# Reading a nanobody interface on dihydroneopterin aldolase

The binder covers two helices and the loop between them on 7,8-dihydroneopterin aldolase from a Lentisphaerota bacterium. The surface mixes leucines with charged and polar side chains. Nobody has measured binding here; the structures and outcomes all come from computational prediction.

Target: MDKIFIRDLTVMTVVGTLSHERLAPRPLILNVVMECPLQAAGVSDDLFKSVNYQEAAELLLELGRKSSFLLIEAFAENSAQLLLERFPLLESVTITVDKPRAIGSATAVAVEITRCRQN

Starting nanobody: QVQLQESGGGLVQAGGSLRLSCAASERTFGILTDGWFRQGPGKEREFAAAIRLIGGSTYYADSVKGRFTISRDNDKNTVYLQMNSLKPDDTAVYYCAAAKQFHINGLSRPERYDYWGQGTQVTVSS

Predicted starting complex, target first:
């Protein structure tokens, strides 16, 4: 299946269960893989036959600004559902959410999920 | 933390219109979905309409499609339900609700909503 990647998208959001985490946004790093057929868009040069990845990124940034999840798993789940709802052409989406320095000795703690249309 | 208050209910003749408002407290941060539910006499609470904060998509129960319109005023932090062409069967207590999560498959399910208003009575006379 053809893929569109959004790599290392920084999303500022309130996330985490600790009291100091509830007070201010912090960065999450998202990696998004959107699986959909791309040939029709490629041969026609027509954005309406593809996924507008600028719009996809903006929806995820808006999700960050307007949500306050306790878990990065919840952020990942809601990101996937938002993209599947907005872009009917998507057959599946994989969201990796990195929480940088959530453990001081680690670069990040991360979750990765895959969600398919209708399962 | 979030407090919802409905207004705009009342008595109206069949064929008439009402606009319901749902004002949220200053603490609406984190709300991703707003909805309206209704409960008629002797019936279970049923879904009427919902609106997504992100993307702005609207959803309606079949019984109200074309007659009801949900909208949101972000500046006033208020959700509206414009009800046109009202019928006696629309008589119910109307509740606004809000959810902190994006529920693609549970939009019409009351248990997916975290906050509820007290309800406002709408009565449609024949």
């Amino acid at each position: 299946m053809d893929k569109i990647f959004i790599r290392d998208l920084t999303v500022m959001t309130v996330v985490g269960t600790l009291s100091h985490e509830r007070l201010a946004p912090r960065p999450l790093i998202l990696n998004v893989v959107m699986e959909c057929p791309l040939q029709a868009a490629g041969v026609s040069d027509d954005l309406f036959k593809s996924v507008n990845y600028q719009e996809a990124a903006e929806l995820l940034l808006e999700l960050g600004r307007k949500s306050s999840f306790l878990l990065i798993e919840a952020f990942a789940e809601n990101s996937a559902q938002l993209l599947l709802e907005r872009f009917p052409l998507l057959e599946s989406v994989t969201i990796t959410v990195d929480k940088p320095r959530a453990i001081g000795s680690a670069t990040a703690v991360a979750v990765e999920i895959t969600r398919c249309r209708q399962n | 933390q979030v407090q919802l208050q409905e207004s705009g209910g009342g008595l109206v003749q069949a064929g008439g219109s009402l606009r319901l408002s749902c004002a949220a407290s200053e603490r609406t941060f984190g709300i991703l979905t707003d909805g309206w539910f209704r409960q008629g006499p002797g019936k279970e609470r049923e879904f009427a309409a919902a609106i997504r904060l992100i993307g702005g998509s609207t959803y309606y129960a079949d019984s109200v499609k074309g007659r009801f319109t949900i909208s949101r005023d972000n500046d006033k932090n208020t959700v509206y339900l414009q009800m046109n062409s009202l019928k006696p069967d629309d008589t119910a207590v109307y509740y606004c609700a809000a959810a902190k999560q994006f529920h693609i498959n549970g939009l019409s399910r009351p248990e997916r909503y975290d906050y509820w208003g007290q309800g406002t009575q709408v009565t449609v006379s024949s």

Numbering runs sequentially along each chain, with no antibody scheme. Every swap is in the binder, and each candidate is built on and compared with the template, the best design so far.

## L32V

L32, in CDR1, rests against target L63. This swap is worth a look because it is predicted to impair binding severely. No reliable pose emerges. Valine is shorter and branches near the backbone, so it may fail to reach the target leucine.

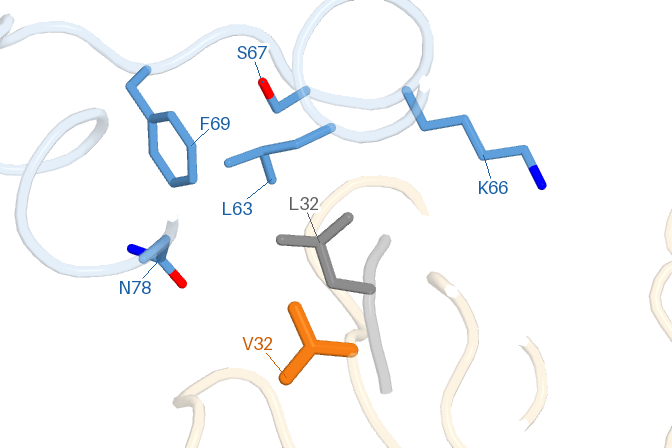
L32V near target L63 and F69, with the old side chain gray, the new one orange and target residues blue. These views use one predicted model apiece and draw its polar contacts as dashes; some don't hold up in repeat predictions, and the text doesn't count them.

## L32F

The same leucine, against target L63, becomes an aromatic. With L32F, the modelled complex seems more loosely bound. The ring touches target L63 and F69, but binder G30 loses its backbone hydrogen bond to target K66, and binder I104 leaves target Q81. The extra bulk may shift the whole nanobody.

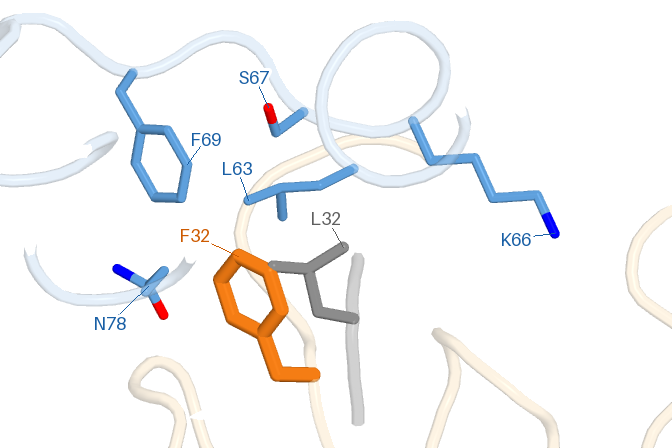
L32F near target L63, K66 and F69.

## L32Y, L53Y and I54V

L32 touches target L63; in CDR2, L53 lies against target K66 and I54 against target E62, L63 and L82. Predicted binding under these three swaps is impaired.

Y32 trades L63 for target F69 and N78, while V54 keeps its predecessor's partners and adds K66. Backbone hydrogen bonds form from Y53 to K66 and binder G55 to E62, but G30's is lost. New contacts evidently need not mean a better fit.

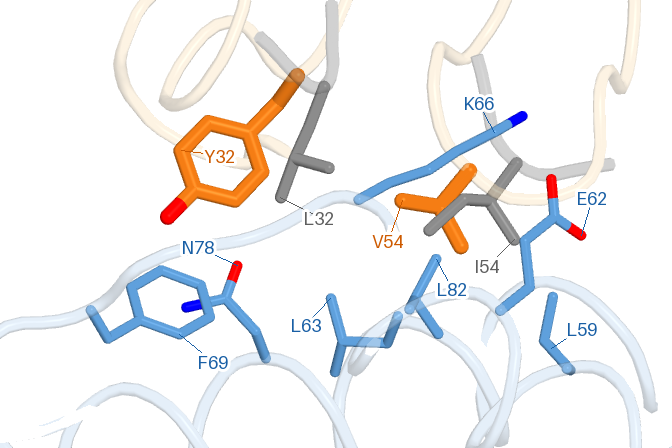
I54V and L32Y near target E62, L63, F69 and L82.

## G30R, L53F and Y59V

G30 and L53 both contact target K66, and binder Y59 hydrogen-bonds to target E85. My read on this trio is probably a large loss in predicted affinity. The binder finds no dependable placement. Arginine brings positive charge near a lysine and valine cannot replace the tyrosine hydroxyl, but their effects cannot be separated.

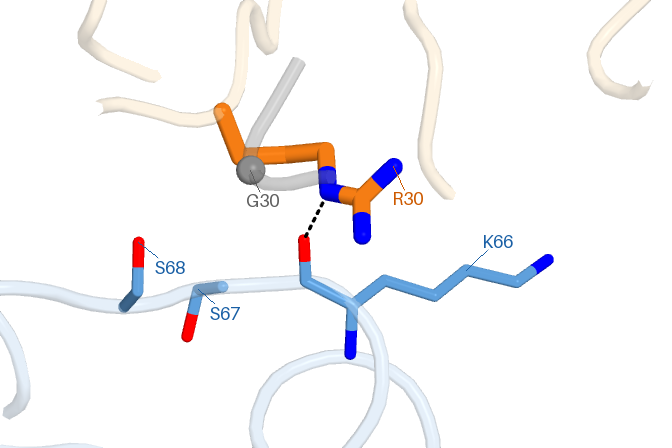
G30R beside target K66, S67 and S68.

## R52A, I54F and Y59F

Binder R52 forms a salt bridge with target E85, Y59 hydrogen-bonds to it, and I54 sits against target L63 and L82. The computed outcome, relative to the template, is a large loss, with no convincing pose. Both polar links to E85 are removed, although the added bulk at 54 could also be responsible.

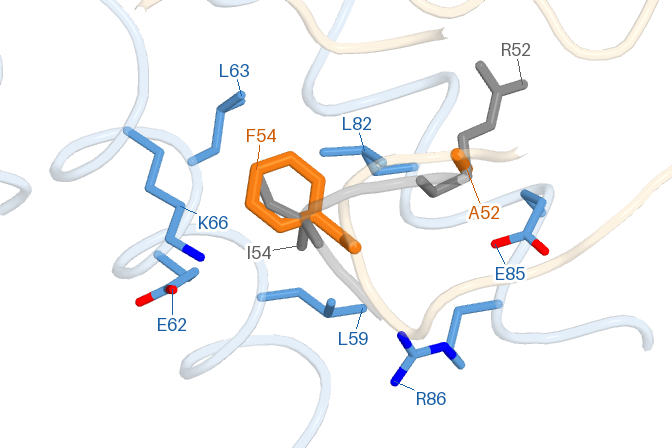
I54F and R52A near target L63, L82 and E85.

## I54K

Here I54, which contacts target E62, L63 and L82, changes alone. I54K deserves attention because it is expected to weaken binding sharply. The docking is uncertain. Lysine might pair with E62, but putting a charge among leucines probably costs more than that returns.

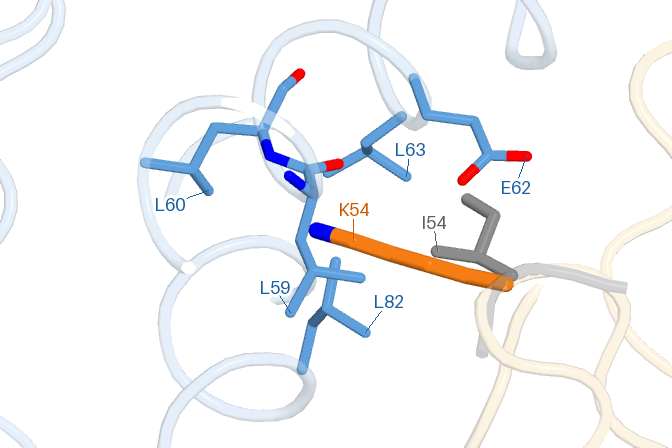
I54K laid onto the earlier design's pose, near target E62, L63 and L82.

## L32P, I54M and I104V

L32 and I54 share target L63, while I104, in CDR3, lies on target Q81 and E85. With these swaps, the predicted complex seems far more loosely bound, and its arrangement is unresolved. Proline constrains the backbone, methionine is more flexible and valine is shorter; any could disturb the packing.

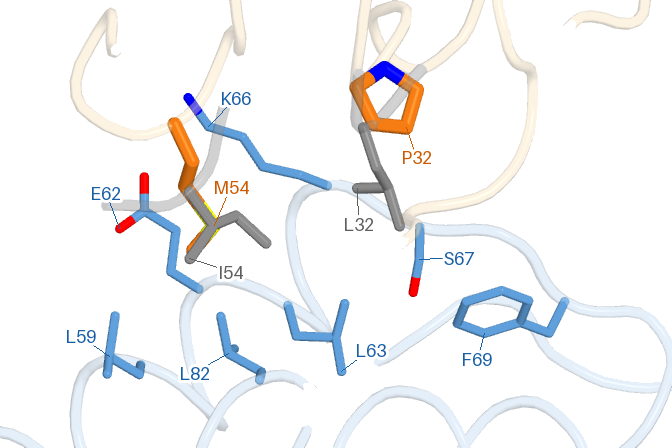
I54M and L32P near target L63, F69 and L82.

## K100W

K100, in CDR3, only grazes target F69. Modelled binding under K100W is severely impaired, leaving no trustworthy pose. So light a contact does not explain the result; perhaps tryptophan crowds the interface or reshapes the loop.

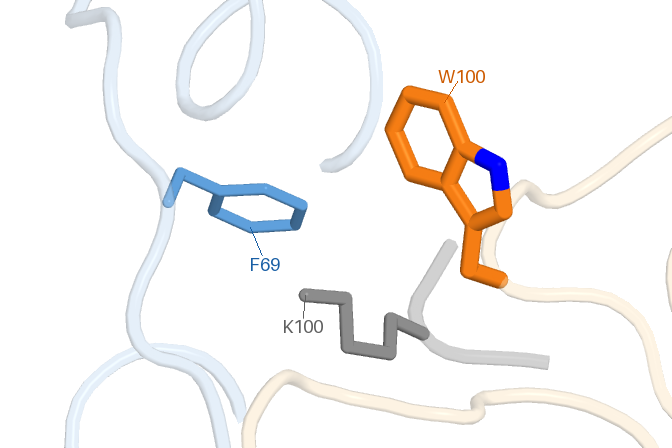
K100W beside target F69.

## L32V, I54M and Y59W

These swaps replace two binder contacts with target L63 and the hydroxyl that bonds to target E85. I read the prediction as a probable steep drop in affinity. Again the binder does not settle. L32V does comparable damage alone, so this says little about the other two.

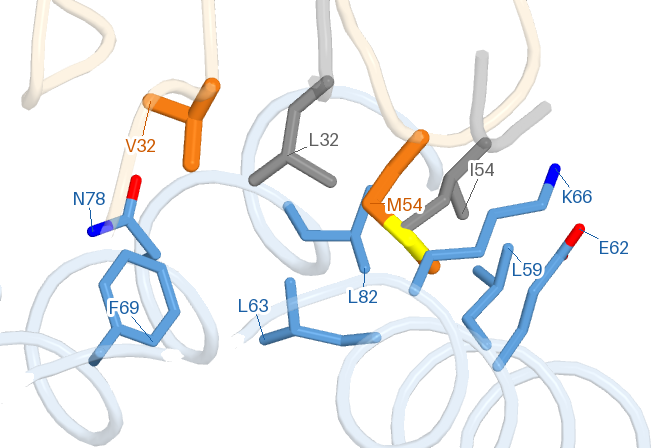
I54M and L32V near target E62, L63 and L82.

## I54F

Phenylalanine alone replaces the isoleucine against target E62, L63 and L82. Compared with the template, the predicted outcome is a large loss, without a credible pose. Since both lysine and phenylalanine fare badly, I infer that this site selects for shape as well as hydrophobicity.

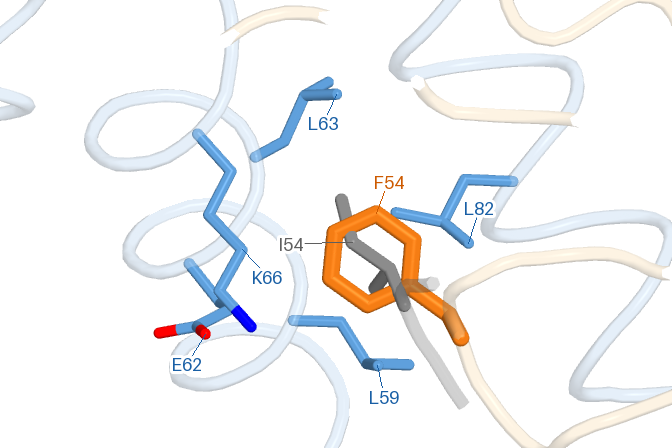
I54F near target L59, L63 and L82.

## L32I, I54L and F102Y

L32 and I54 meet target L63. F102, in CDR3, lies against target Q81 and L82 and makes a backbone hydrogen bond to target N78. This set merits a look because it greatly impairs computed binding. No clear pose survives two altered branch points and an added hydroxyl. The fit seems exacting, though no single swap can be blamed.

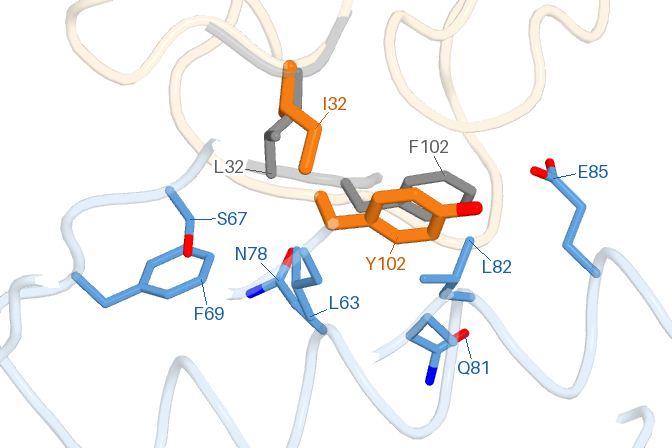
F102Y and L32I laid onto the earlier design's pose, near target L63, N78 and L82.

## F102I

Now F102 changes alone, at its site beside target N78, Q81 and L82. With F102I, the modelled complex seems more tightly bound, and this candidate becomes the template. Isoleucine keeps the backbone bond and the same packing partners. The contacts alone do not explain the gain; a smaller side chain may simply sit more comfortably against the helix.

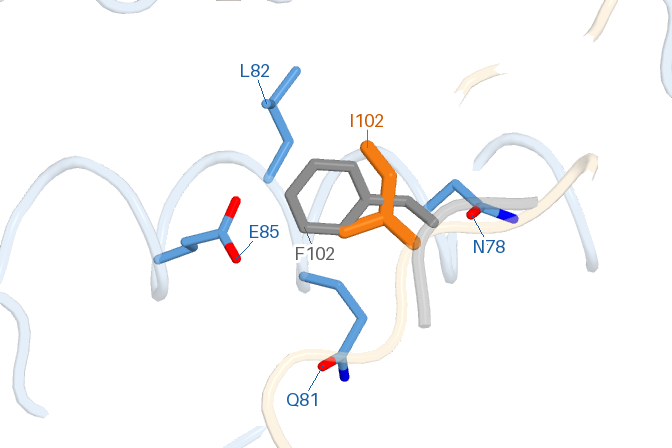
F102I near target N78, Q81 and L82.

## Q101L

Neighbouring binder Q101 only brushes target N78. Predicted binding under Q101L is impaired. Leucine also makes little contact there, while binder I104 loses its packing on target Q81. A bulky hydrophobe may suit this polar spot poorly and nudge CDR3 aside.

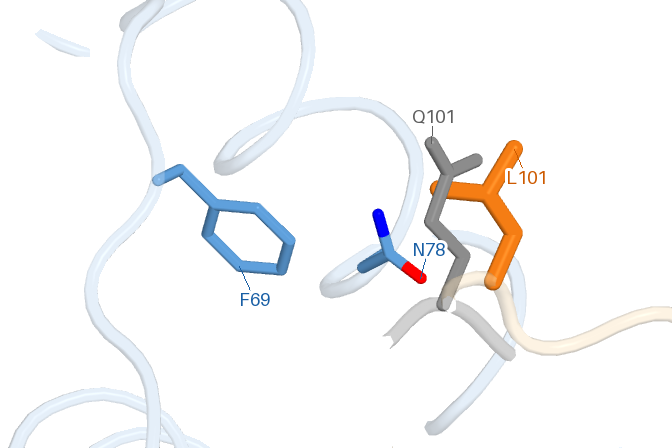
Q101L near target F69 and N78.

## I104Y

In the current template, I104 lies against target Q81, L84 and E85. My read on I104Y is probably a gain in predicted affinity, and it is carried forward.

Tyrosine keeps those partners, reaches target R117, and forms hydrogen bonds from its backbone to Q81 and from its side chain to the backbone of target Q118. A long ring with a polar tip seems well suited to bridging the helix and the target's C-terminal end. Elsewhere, binder L32 gains target F69 and binder G55 bonds to target E62, while binder F29 and G30 let go of target K66.

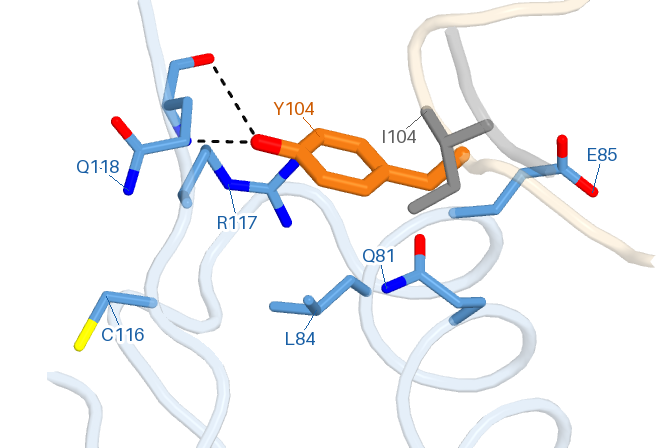
I104Y near target Q81, L84, R117 and Q118.

## L53Y

Binder L53 rests on target K66. Against the template, the computed outcome for L53Y is a wash, so leucine stays. Tyrosine lies on the same lysine, whose long carbon chain can presumably support either residue. Binder S57 gains a hydrogen bond to target R86, while binder F29 loses target S68.

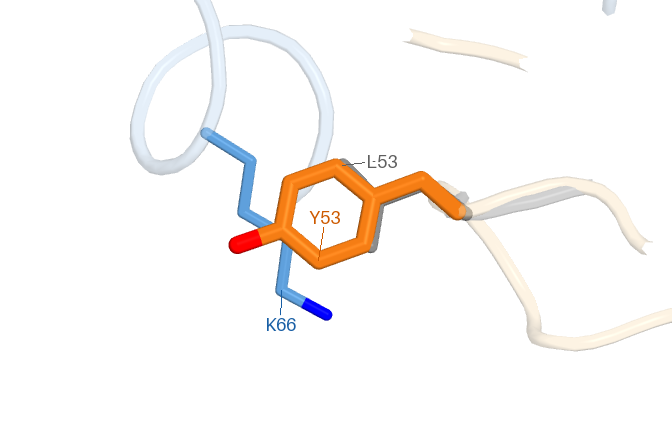
L53Y beside target K66.

## Q101S

In this template, binder Q101 hydrogen-bonds to target N78. Q101S is informative because it leaves predicted binding about where it was, and the template is unchanged. Serine hardly reaches N78, suggesting that the glutamine's bond contributes little.

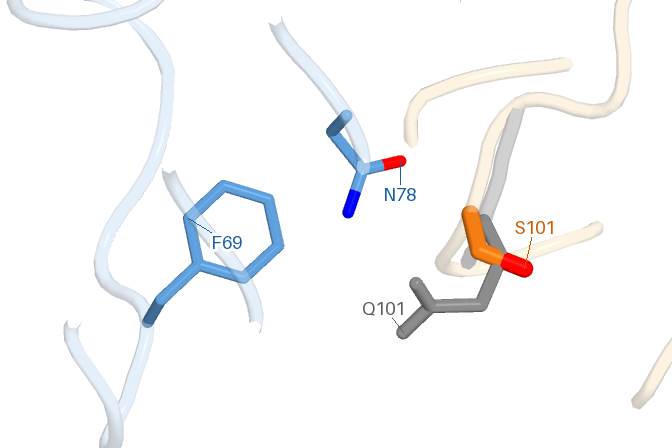
Q101S near target F69 and N78.

## F29S, G30T and Q101A

Binder F29 lies against target S68, G30 now has no stable target contact, and Q101 bonds to target N78. With all three swaps, the modelled complex seems more tightly bound, and the candidate becomes the template.

S29 hydrogen-bonds to S68, T30 grazes it, and A101 scarcely touches N78, which binder L32 now packs against. Small polar residues plausibly suit this serine-bearing loop, but the credit belongs to the group.

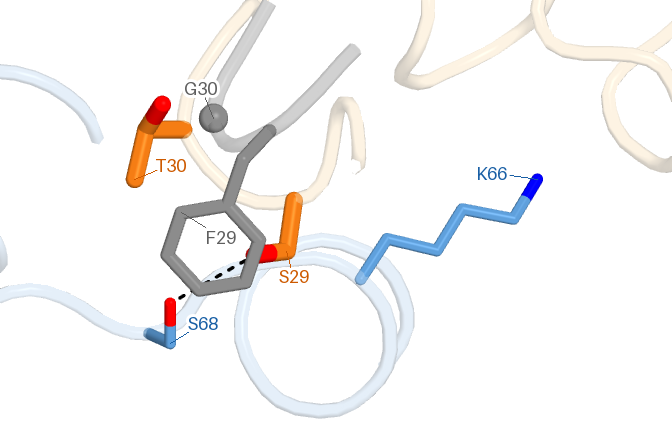
F29S and G30T near target K66 and S68.

## What this target wants

The best design overall carries F29S, G30T, Q101A, F102I and I104Y. It is predicted to bind far better than the starting nanobody, with a confidently modelled interface.

Final nanobody: QVQLQESGGGLVQAGGSLRLSCAASERTSTILTDGWFRQGPGKEREFAAAIRLIGGSTYYADSVKGRFTISRDNDKNTVYLQMNSLKPDDTAVYYCAAAKAIHYNGLSRPERYDYWGQGTQVTVSS

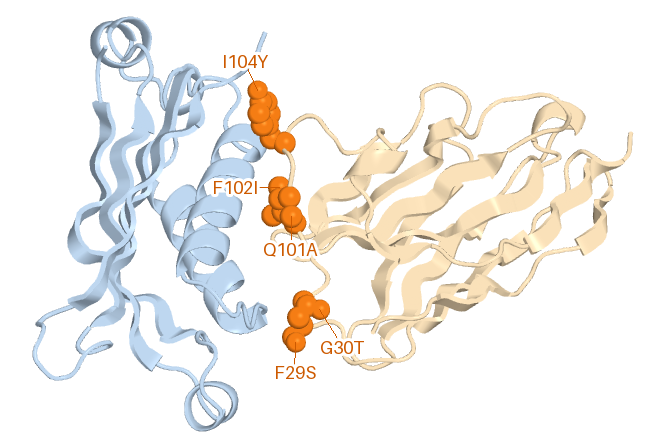
The whole final complex, with the target pale blue, the binder pale orange and side chains that differ from the start as orange spheres.

The predictions favor a closely fitted aliphatic core: binder L32 against target L63 and F69, I54 among target L59, L63 and L82, and I102 against target Q81 and L82. Beside it, they favor tyrosine at binder position 104, reaching target R117 and Q118.

Around that core, the favored design keeps binder R52 and Y59 on target E85 and places small polar residues at 29 and 30 near target S68, though none of these is tested alone. Binder position 53 accepts leucine or tyrosine, and 101 tolerates a small side chain.

The predictions argue against valine or phenylalanine at binder position 32, lysine or phenylalanine at 54, tryptophan at 100 and leucine at 101. In the core, they favor matching the shape of the site over adding bulk.